Target, the thioredoxin-like protein YdfQ from Prolixibacter: MHFEELVETEALVLLYFTGPNCSVCHVLRPKVEALVQSEFPKVAFRAVSVDQEPELAASFSVFTVPTVIFFAEGKETFRKVRAFSLDELQGDMSRIYRFFED

Starting binder, a nanobody: QVQLVESGGGLVQAGGSLRLSCVVSGSISSLAITGWYRQAPGKQRELVAAIILGERTKYVDSVKGRFTISKDNAKKTVYLQMNSLKPEDTADYFCNLEDLLIGGVTVWGQGTQVTVSS

Backbone model:
């Protein structure tokens, strides 16, 4: 996988960390994807399965799922761990995204 | 705690140039956005230029190619070089620092007036 390269080369990246035994992750993921597609089309969205990529999850200091991490210009700007609302996520992303709109 | 002091405004003929300076008293974090906004009488304050996370620059379309934002980390100063000035650039210009950390600080300077005569 090229997640480190993606973070370094794309202007905006949202990594969504998930796992096979996380029912909350499976419910939340399509809602996060829909939010990104509709409101943040310039953001590269990628799901990371922690069971398939355990060393990658550790390198980002991800120890529980779901976790989202938002990167701008290769820098982590925020993360949300476990319980978060879509409104909270949208607000935090919008605060940064407005500087990347044309 | 963090304070911003603008300078460099004034009266200038159309086609002329000005350089605005914003001195920051305090630390600028790597998760900060620093920039210049302007407000003409009867209008909303609008972004002019920003340095995003210390790296990327953004400009409003009406100033692209004419204005340049830059920084000097040693002097803790953000600059706006304004060339080819037009009467429609007349406004109060404000320096802004926005820290993106949760619980972070948004700070405005007092403003500096730029008046461009035709």
């Amino acid at each position: 996988m090229h997640f480190e390269e993606l973070v370094e080369t794309e202007a905006l990246v949202l990594l969504y960390f998930t796992g096979p035994n996380c029912s909350v992750c499976h419910v939340l993921r399509p809602k996060v994807e829909a939010l990104v597609q509709s409101e943040f089309p310039k953001v590269a969205f990628r799901a990371v399965s922690v069971d398939q990529e355990p060393e990658l999850a550790a390198s980002f200091s991800v120890f529980t799922v779901p976790t989202v991490i938002f990167f701008a210009e290769g820098k982590e700007t925020f993360r949300k761990v476990r319980a978060f609302s879509l409104d909270e996520l949208q607000g935090d992303m919008s605060r940064i995204y407005r500087f990347f709109e044309d | 705690q963090v304070q911003l002091v603008e300078s460099g405004g004034g009266l200038v003929q159309a086609g002329g140039s000005l350089r605005l300076s914003c001195v920051v008293s305090g630390s600028i974090s790597s998760l900060a956005i620093t920039g210049w906004y302007r407000q003409a009488p009867g209008k909303q304050r609008e972004l002019v230029a920003a340095i995003i996370l210390g790296e990327r620059t953004k400009y409003v379309d009406s100033v692209k190619g004419r204005f340049t934002i830059s920084k000097d980390n040693a002097k803790k100063t953000v600059y706006l070089q304004m060339n080819s000035l037009k009467p429609e650039d007349t406004a109060d210009y404000f320096c802004n620092l926005e820290d993106l950390l949760i619980g972070g600080v948004t700070v405005w300077g007092q403003g500096t007036q730029v008046t461009v005569s035709s």

The site spans the target's helical stretch from D92 to F100, the strand and loop residues from A72 to T77, and a patch from V7 to E10. At the start, binder residues I33, L47, A50, I52 and K58 gather around target F99, CDR2 also meets A72, E73 and K75, and CDR3 reaches I96 and R98. Numbering is sequential along each chain, without an antibody scheme.

All structures and outcomes here are computed, and none is measured. Each mutant is built on the running best and compared with it, and every replacement is in the binder.

## Mutant 1: I33V

I33, in CDR1, rests against target F99. Relative to the starting design, I33V makes the nanobody a better predicted binder, and it becomes the running best. V33 keeps the contact, and binder L100 now reaches F99 too. The smaller side chain may let its neighbours close around the ring.

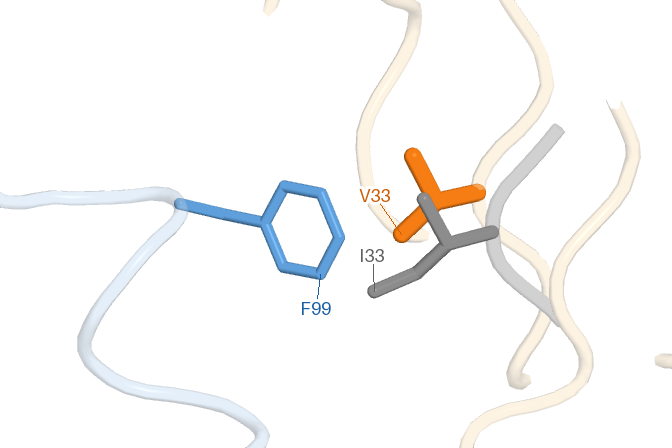
I33V beside target F99, with the old side chain gray, the new one orange and target residues blue. Dashes in these pictures mark polar contacts in a single prediction; the text counts only contacts that most of the models share.

## Mutant 2: G54R/R56S/L101A/I102K

In CDR2, G54 has no steady contact, while R56 lies against target E73 and F100 and forms a salt bridge with E73. In CDR3, L101 grazes target R95 and I102 leans on F78. Checked in silico, the set looks like an upgrade, and it is carried forward.

R54 forms a salt bridge with target E8 and hydrogen bonds to the backbone of E8 and E73. S56 and the backbone of L53 also bond to E73, and the backbone of A101 to R95, although K102 sits near the like-charged target K80. Arginine suits the acidic patch, but no replacement is isolated here.

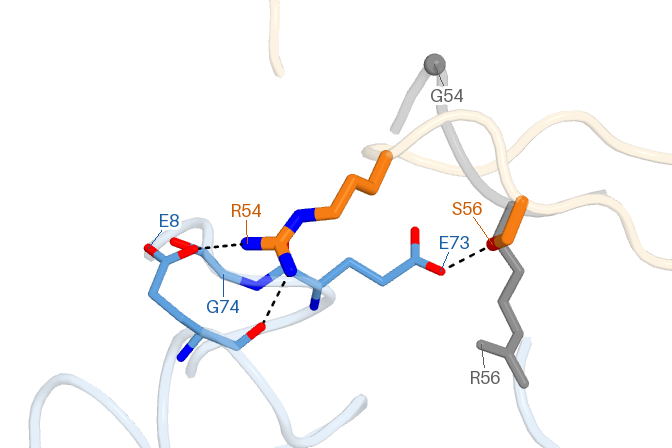
G54R/R56S near target E8, E73 and G74, with the old binder laid onto the new pose.

## Mutant 3: D99N

D99, in CDR3, hydrogen bonds to target R95 through its backbone. D99N leaves the predicted hold on the target tighter, and it is kept. The backbone bond persists, binder A50 regains contact with target F99, and S30 loses a bond to K75. These shifts do not clearly explain the gain, though shedding a negative charge may help against an acidic target.

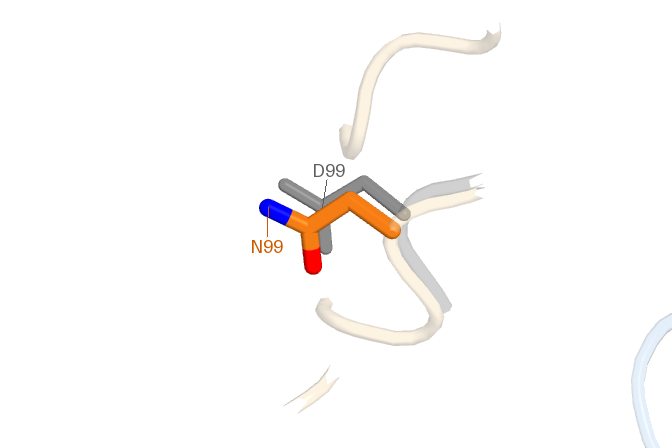
D99N, with no target residue close enough to be drawn.

## Mutant 4: I52L

I52, in CDR2, touches target E73, F99 and F100. With I52L applied, predicted binding is maintained, and the running best stands. L52 still covers both phenylalanines, while binder L53 takes over the packing against E73. Either isomer seems to supply the hydrophobic surface these rings need.

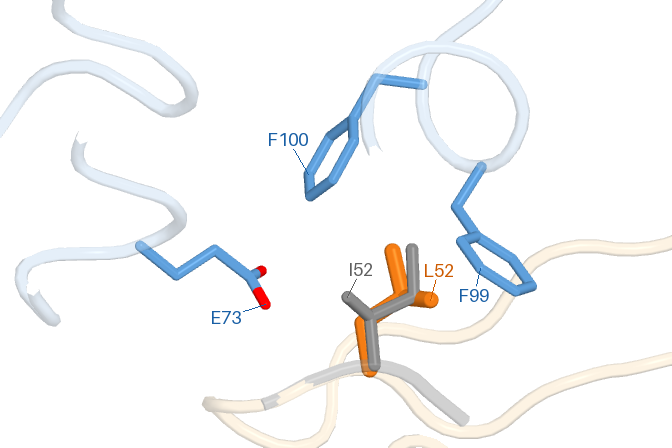
I52L with target E73, F99 and F100.

## Mutant 5: E98D

E98, in CDR3, forms a salt bridge with target R98 and lies against F99. Relative to the running best, E98D gives an equivalent predicted binder and is not kept. D98 preserves both contacts and adds a salt bridge to R95. Either acid appears to serve, and an additional ion pair need not bring a gain.

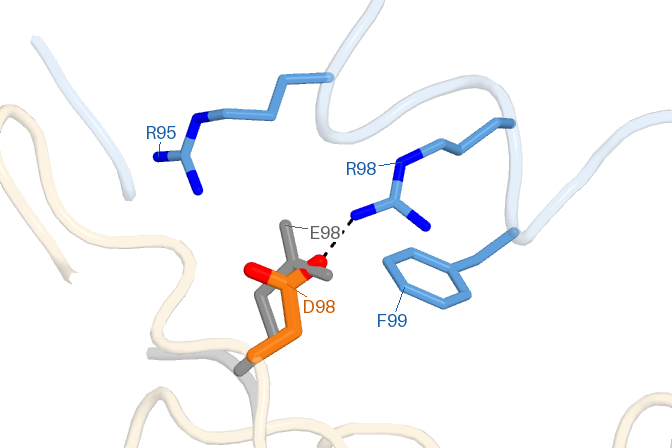
E98D with target R95, R98 and F99.

## Mutant 6: A50L/L53M/S56A

In CDR2, A50 touches target F99, L53 rests on A72 and K75 with its backbone bonded to E73, and S56 hydrogen bonds to E73. Checked in silico, this looks like a large downgrade, and it is dropped.

L50 still meets F99, but M53 keeps only A72, A56 bonds to E73 through its backbone, and R54 loses its bond to the E8 backbone. A new salt bridge from binder K102 to target D92 does not compensate. CDR2 may be displaced, though the blame cannot be divided.

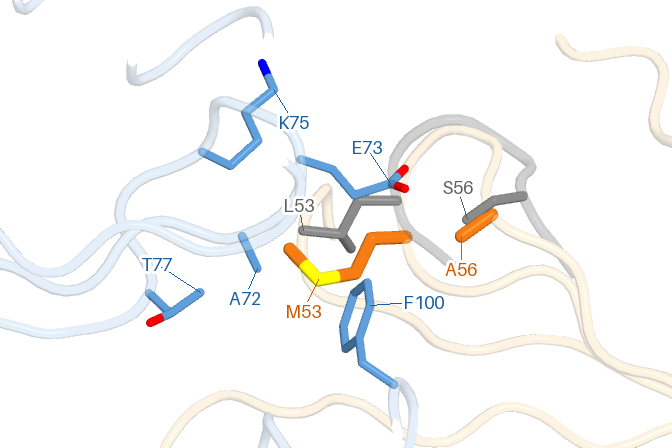
L53M/S56A with target A72, E73, K75, T77 and F100.

## Mutant 7: L53P

L53 lies against target A72 and K75 and offers a backbone hydrogen bond to E73. L53P leaves the modelled hold far looser, and leucine stays. P53 merely touches E73, and the backbones at binder positions 53 and 54 both lose their bonds to it. Proline lacks an amide hydrogen and restricts the backbone, which probably disturbs the loop.

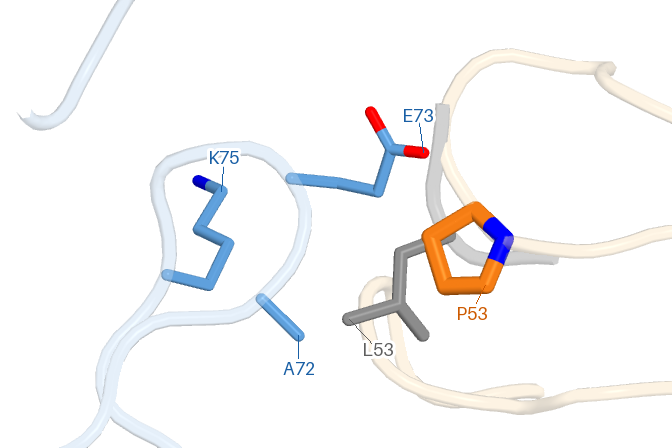
L53P with target A72, E73 and K75.

## Mutant 8: A101T

A101, in CDR3, bonds to target R95 through its backbone. With A101T applied, predicted binding is reduced, so alanine stays. T101 makes the same bond, and the contacts do not explain the loss. A branched side chain may fit this loop less comfortably.

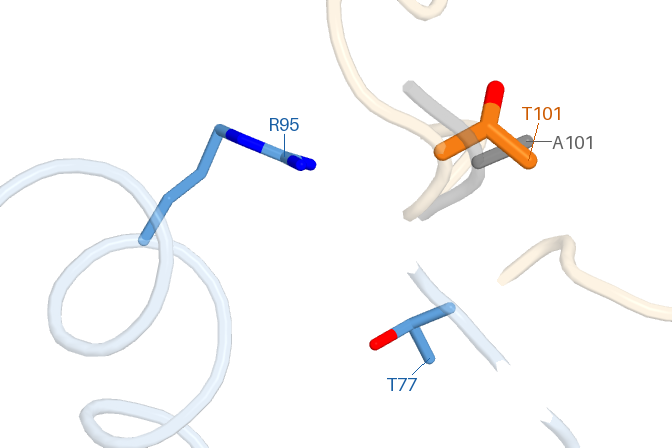
A101T with target T77 and R95.

## Mutant 9: L31F

L31, in CDR1, leans on target K75. Relative to the running best, L31F makes a far poorer predicted binder and is discarded. The complex can no longer be modelled with confidence, so no new contacts can be read. The rigid ring may be too bulky beside the target's strand.

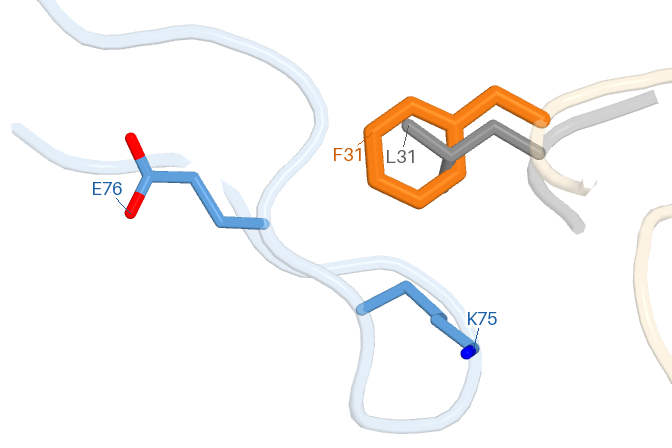
L31F with target K75 and E76.

## Mutant 10: G103K

G103, in CDR3, makes no lasting contact with the target. Checked in silico, G103K looks like a wash, and the running best is unchanged. K103 forms a salt bridge with target D92, while binder N99 loses its backbone bond to R95. The two effects may cancel.

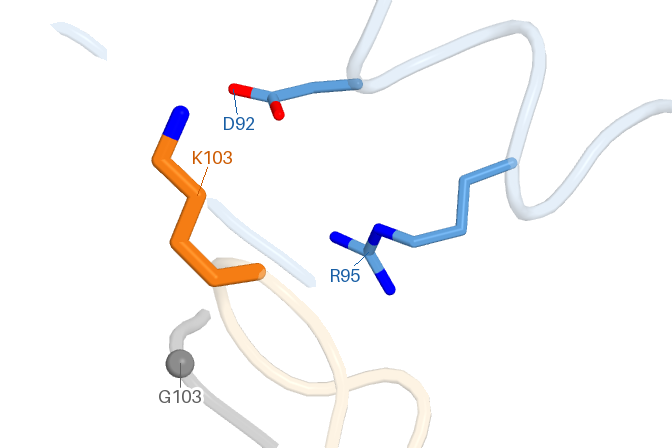
G103K with target D92 and R95.

## Mutant 11: L31A/G103K/V105D

L31 touches target K75, whereas G103 and V105 in CDR3 have no steady partner. Together the replacements leave the predicted hold tighter, and this becomes the running best.

K103 pairs with target D92 and lies along R95. A31 gives up K75, and binder S30 hydrogen bonds to it instead. D105 makes no steady contact, and N99 and A101 lose their backbone bonds to R95. Since G103K alone was neutral, the gain probably needs at least one of the other replacements.

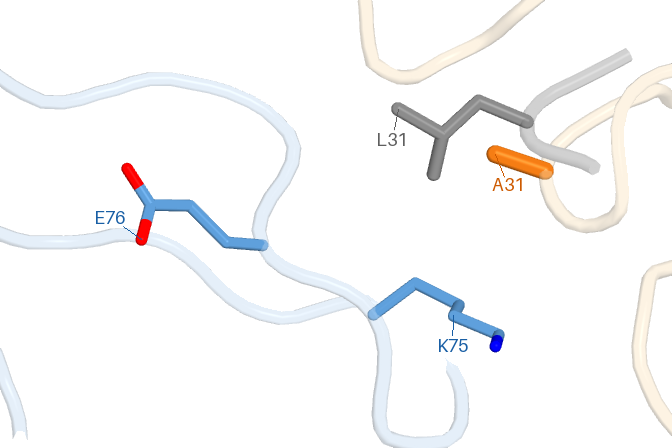
L31A with target K75 and E76.

## Mutant 12: E98P

E98 still pairs with target R98 and touches F99. With E98P applied, predicted binding is greatly reduced, and glutamate stays. No reliable arrangement of the complex emerges. Unlike aspartate, proline removes the charge and constrains the backbone, and either could undermine CDR3.

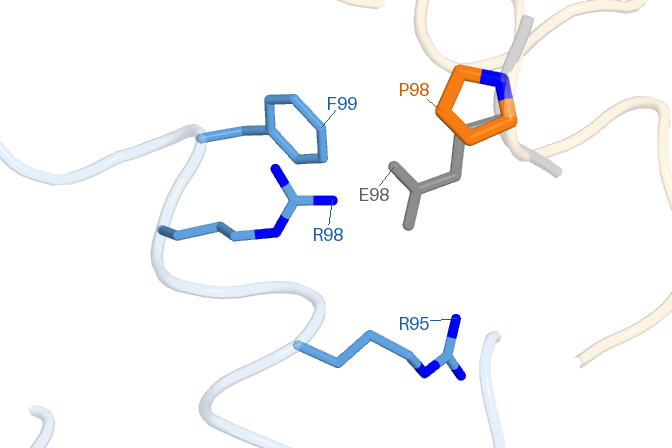
E98P with target R95, R98 and F99, the mutant laid onto the earlier design's pose.

## Mutant 13: S30W/A101S/K103Y

S30, in CDR1, bonds to target K75, A101 brushes E76 and T77, and K103 engages D92 and R95. Relative to the running best, these replacements make a far poorer predicted binder and are dropped. The model gives no trustworthy placement. Large aromatics in place of polar contacts may crowd the interface, but the cause is not isolated.

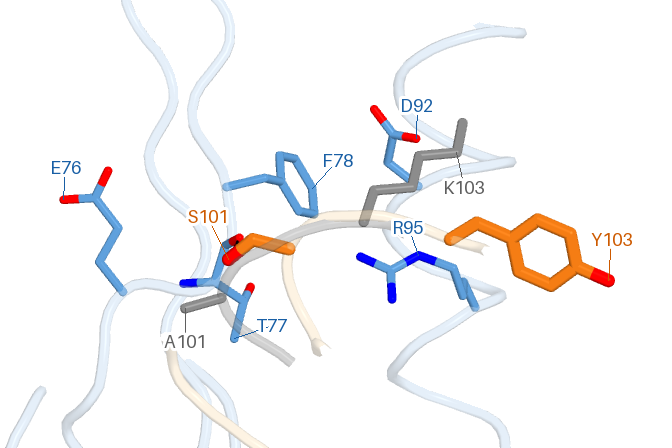
K103Y/A101S with target E76, T77, F78, D92 and R95.

## Mutant 14: A50Q/L53V/E98D/A101S

A50 touches target F99, L53 meets E73 and K75, E98 engages R98 and F99, and A101 skims E76 and T77. Checked in silico, the set looks like a downgrade and is not kept.

Q50 only grazes F99, and D98 keeps R98 but loses F99. V53 touches A72, E73 and K75 without the backbone bond, S101 changes little, and binder K103 loses target D92. Thinner packing around F99 is one plausible cause. E98D alone was neutral earlier, which points toward the other replacements.

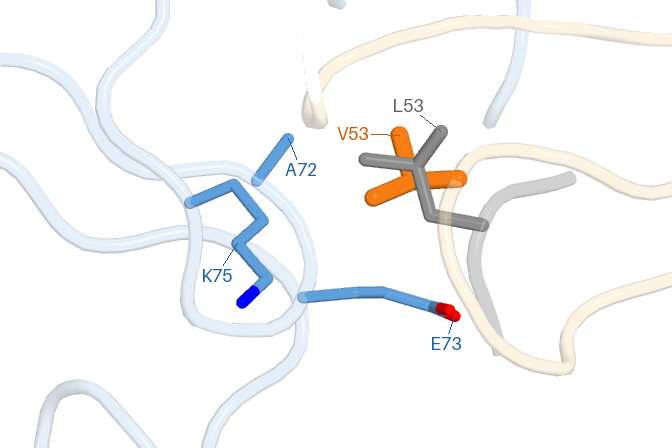
L53V with target A72, E73 and K75.

## Mutant 15: K58D

K58, in CDR2, lies against target F99 and hydrogen bonds to the backbone of E101. K58D leaves the computed hold far looser, so lysine stays. D58 makes only glancing contact with R98, F99 and E101. Aspartate is probably too short to cover the ring, and it cannot donate the hydrogen bond.

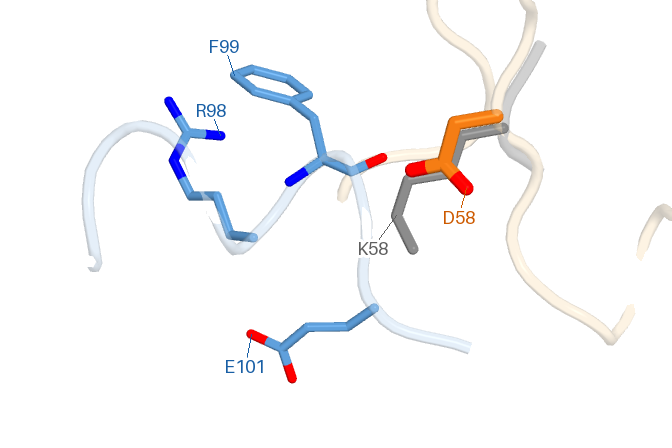
K58D with target R98, F99 and E101.

## Mutant 16: R54H

R54 forms a salt bridge with target E8 and both packs and hydrogen bonds against E8 and E73. With R54H applied, predicted binding is greatly reduced, and arginine stays. H54 has no steady contact, and binder S30, A50 and I52 each lose one. Shorter and mostly uncharged, histidine apparently cannot anchor CDR2 here.

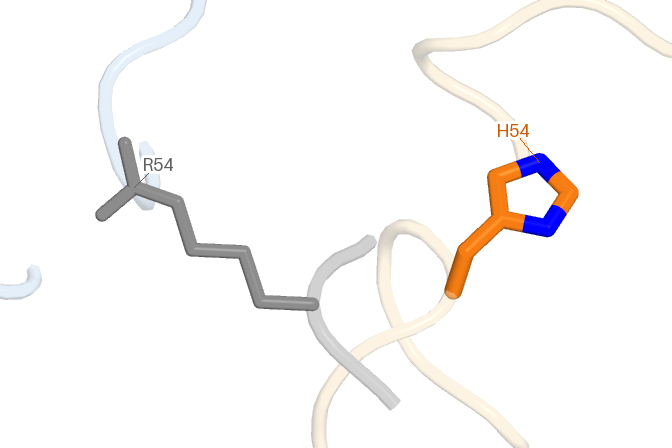
R54H, with the old binder laid onto the new pose and no target residue close enough to be drawn.

## Mutant 17: V33I/L53Y/R54H/E98I

V33 touches target F99, L53 meets E73 and K75, R54 holds E8 and E73, and E98 engages R98 and F99. Relative to the running best, the combination makes a far poorer predicted binder and is discarded. Its placement is too uncertain to show contacts. R54H was damaging alone and may suffice, while V33I undoes an earlier gain and E98I removes an acid.

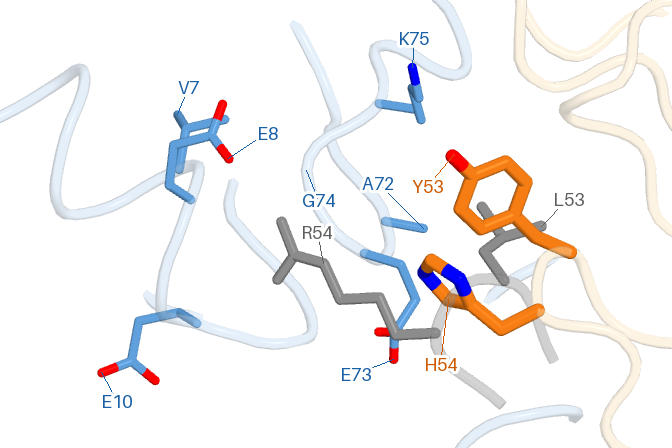
R54H/L53Y with target V7, E8, E10, A72, E73, G74 and K75.

## What the target wants

The overall best is mutant 11, which carries L31A/I33V/G54R/R56S/D99N/L101A/I102K/G103K/V105D. It has a confidently modelled interface and is predicted to bind far better than the start.

Its sequence: QVQLVESGGGLVQAGGSLRLSCVVSGSISSAAVTGWYRQAPGKQRELVAAIILRESTKYVDSVKGRFTISKDNAKKTVYLQMNSLKPEDTADYFCNLENLAKKGDTVWGQGTQVTVSS

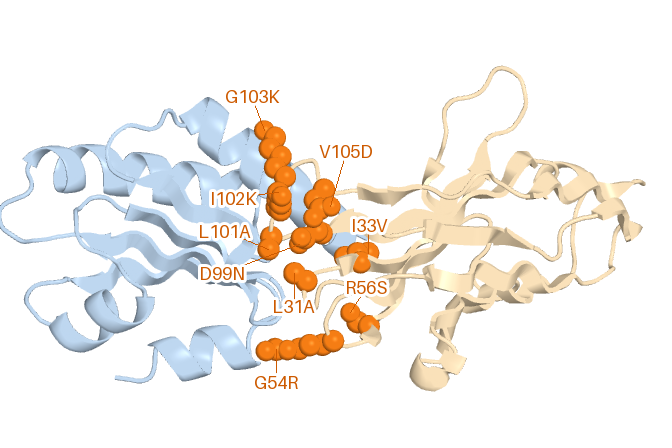
The final complex, with the target pale blue, the binder pale orange and side chains that differ from the start as orange spheres.

The predictions favor a close hydrophobic collar around target F99, formed by binder V33, L47, A50, L100 and isoleucine or leucine at 52. Lysine at 58 completes it and reaches the target's E101 backbone.

Around that core they favor arginine at binder position 54 for target E8 and E73, a backbone at 53 free to bond to E73, and an acid at 98 for target R98. Serines at 30 and 56 bond to target K75 and E73, though neither is tested alone. Lysine at 103 suits target D92 but brings no predicted gain by itself. Asparagine is preferred to aspartate at 99, and alanine to threonine at 101.

The predictions argue against proline at binder positions 53 and 98, phenylalanine at 31, histidine at 54 and aspartate at 58. Larger residues at 30 and 50 are also suspect, though they appear only in combinations.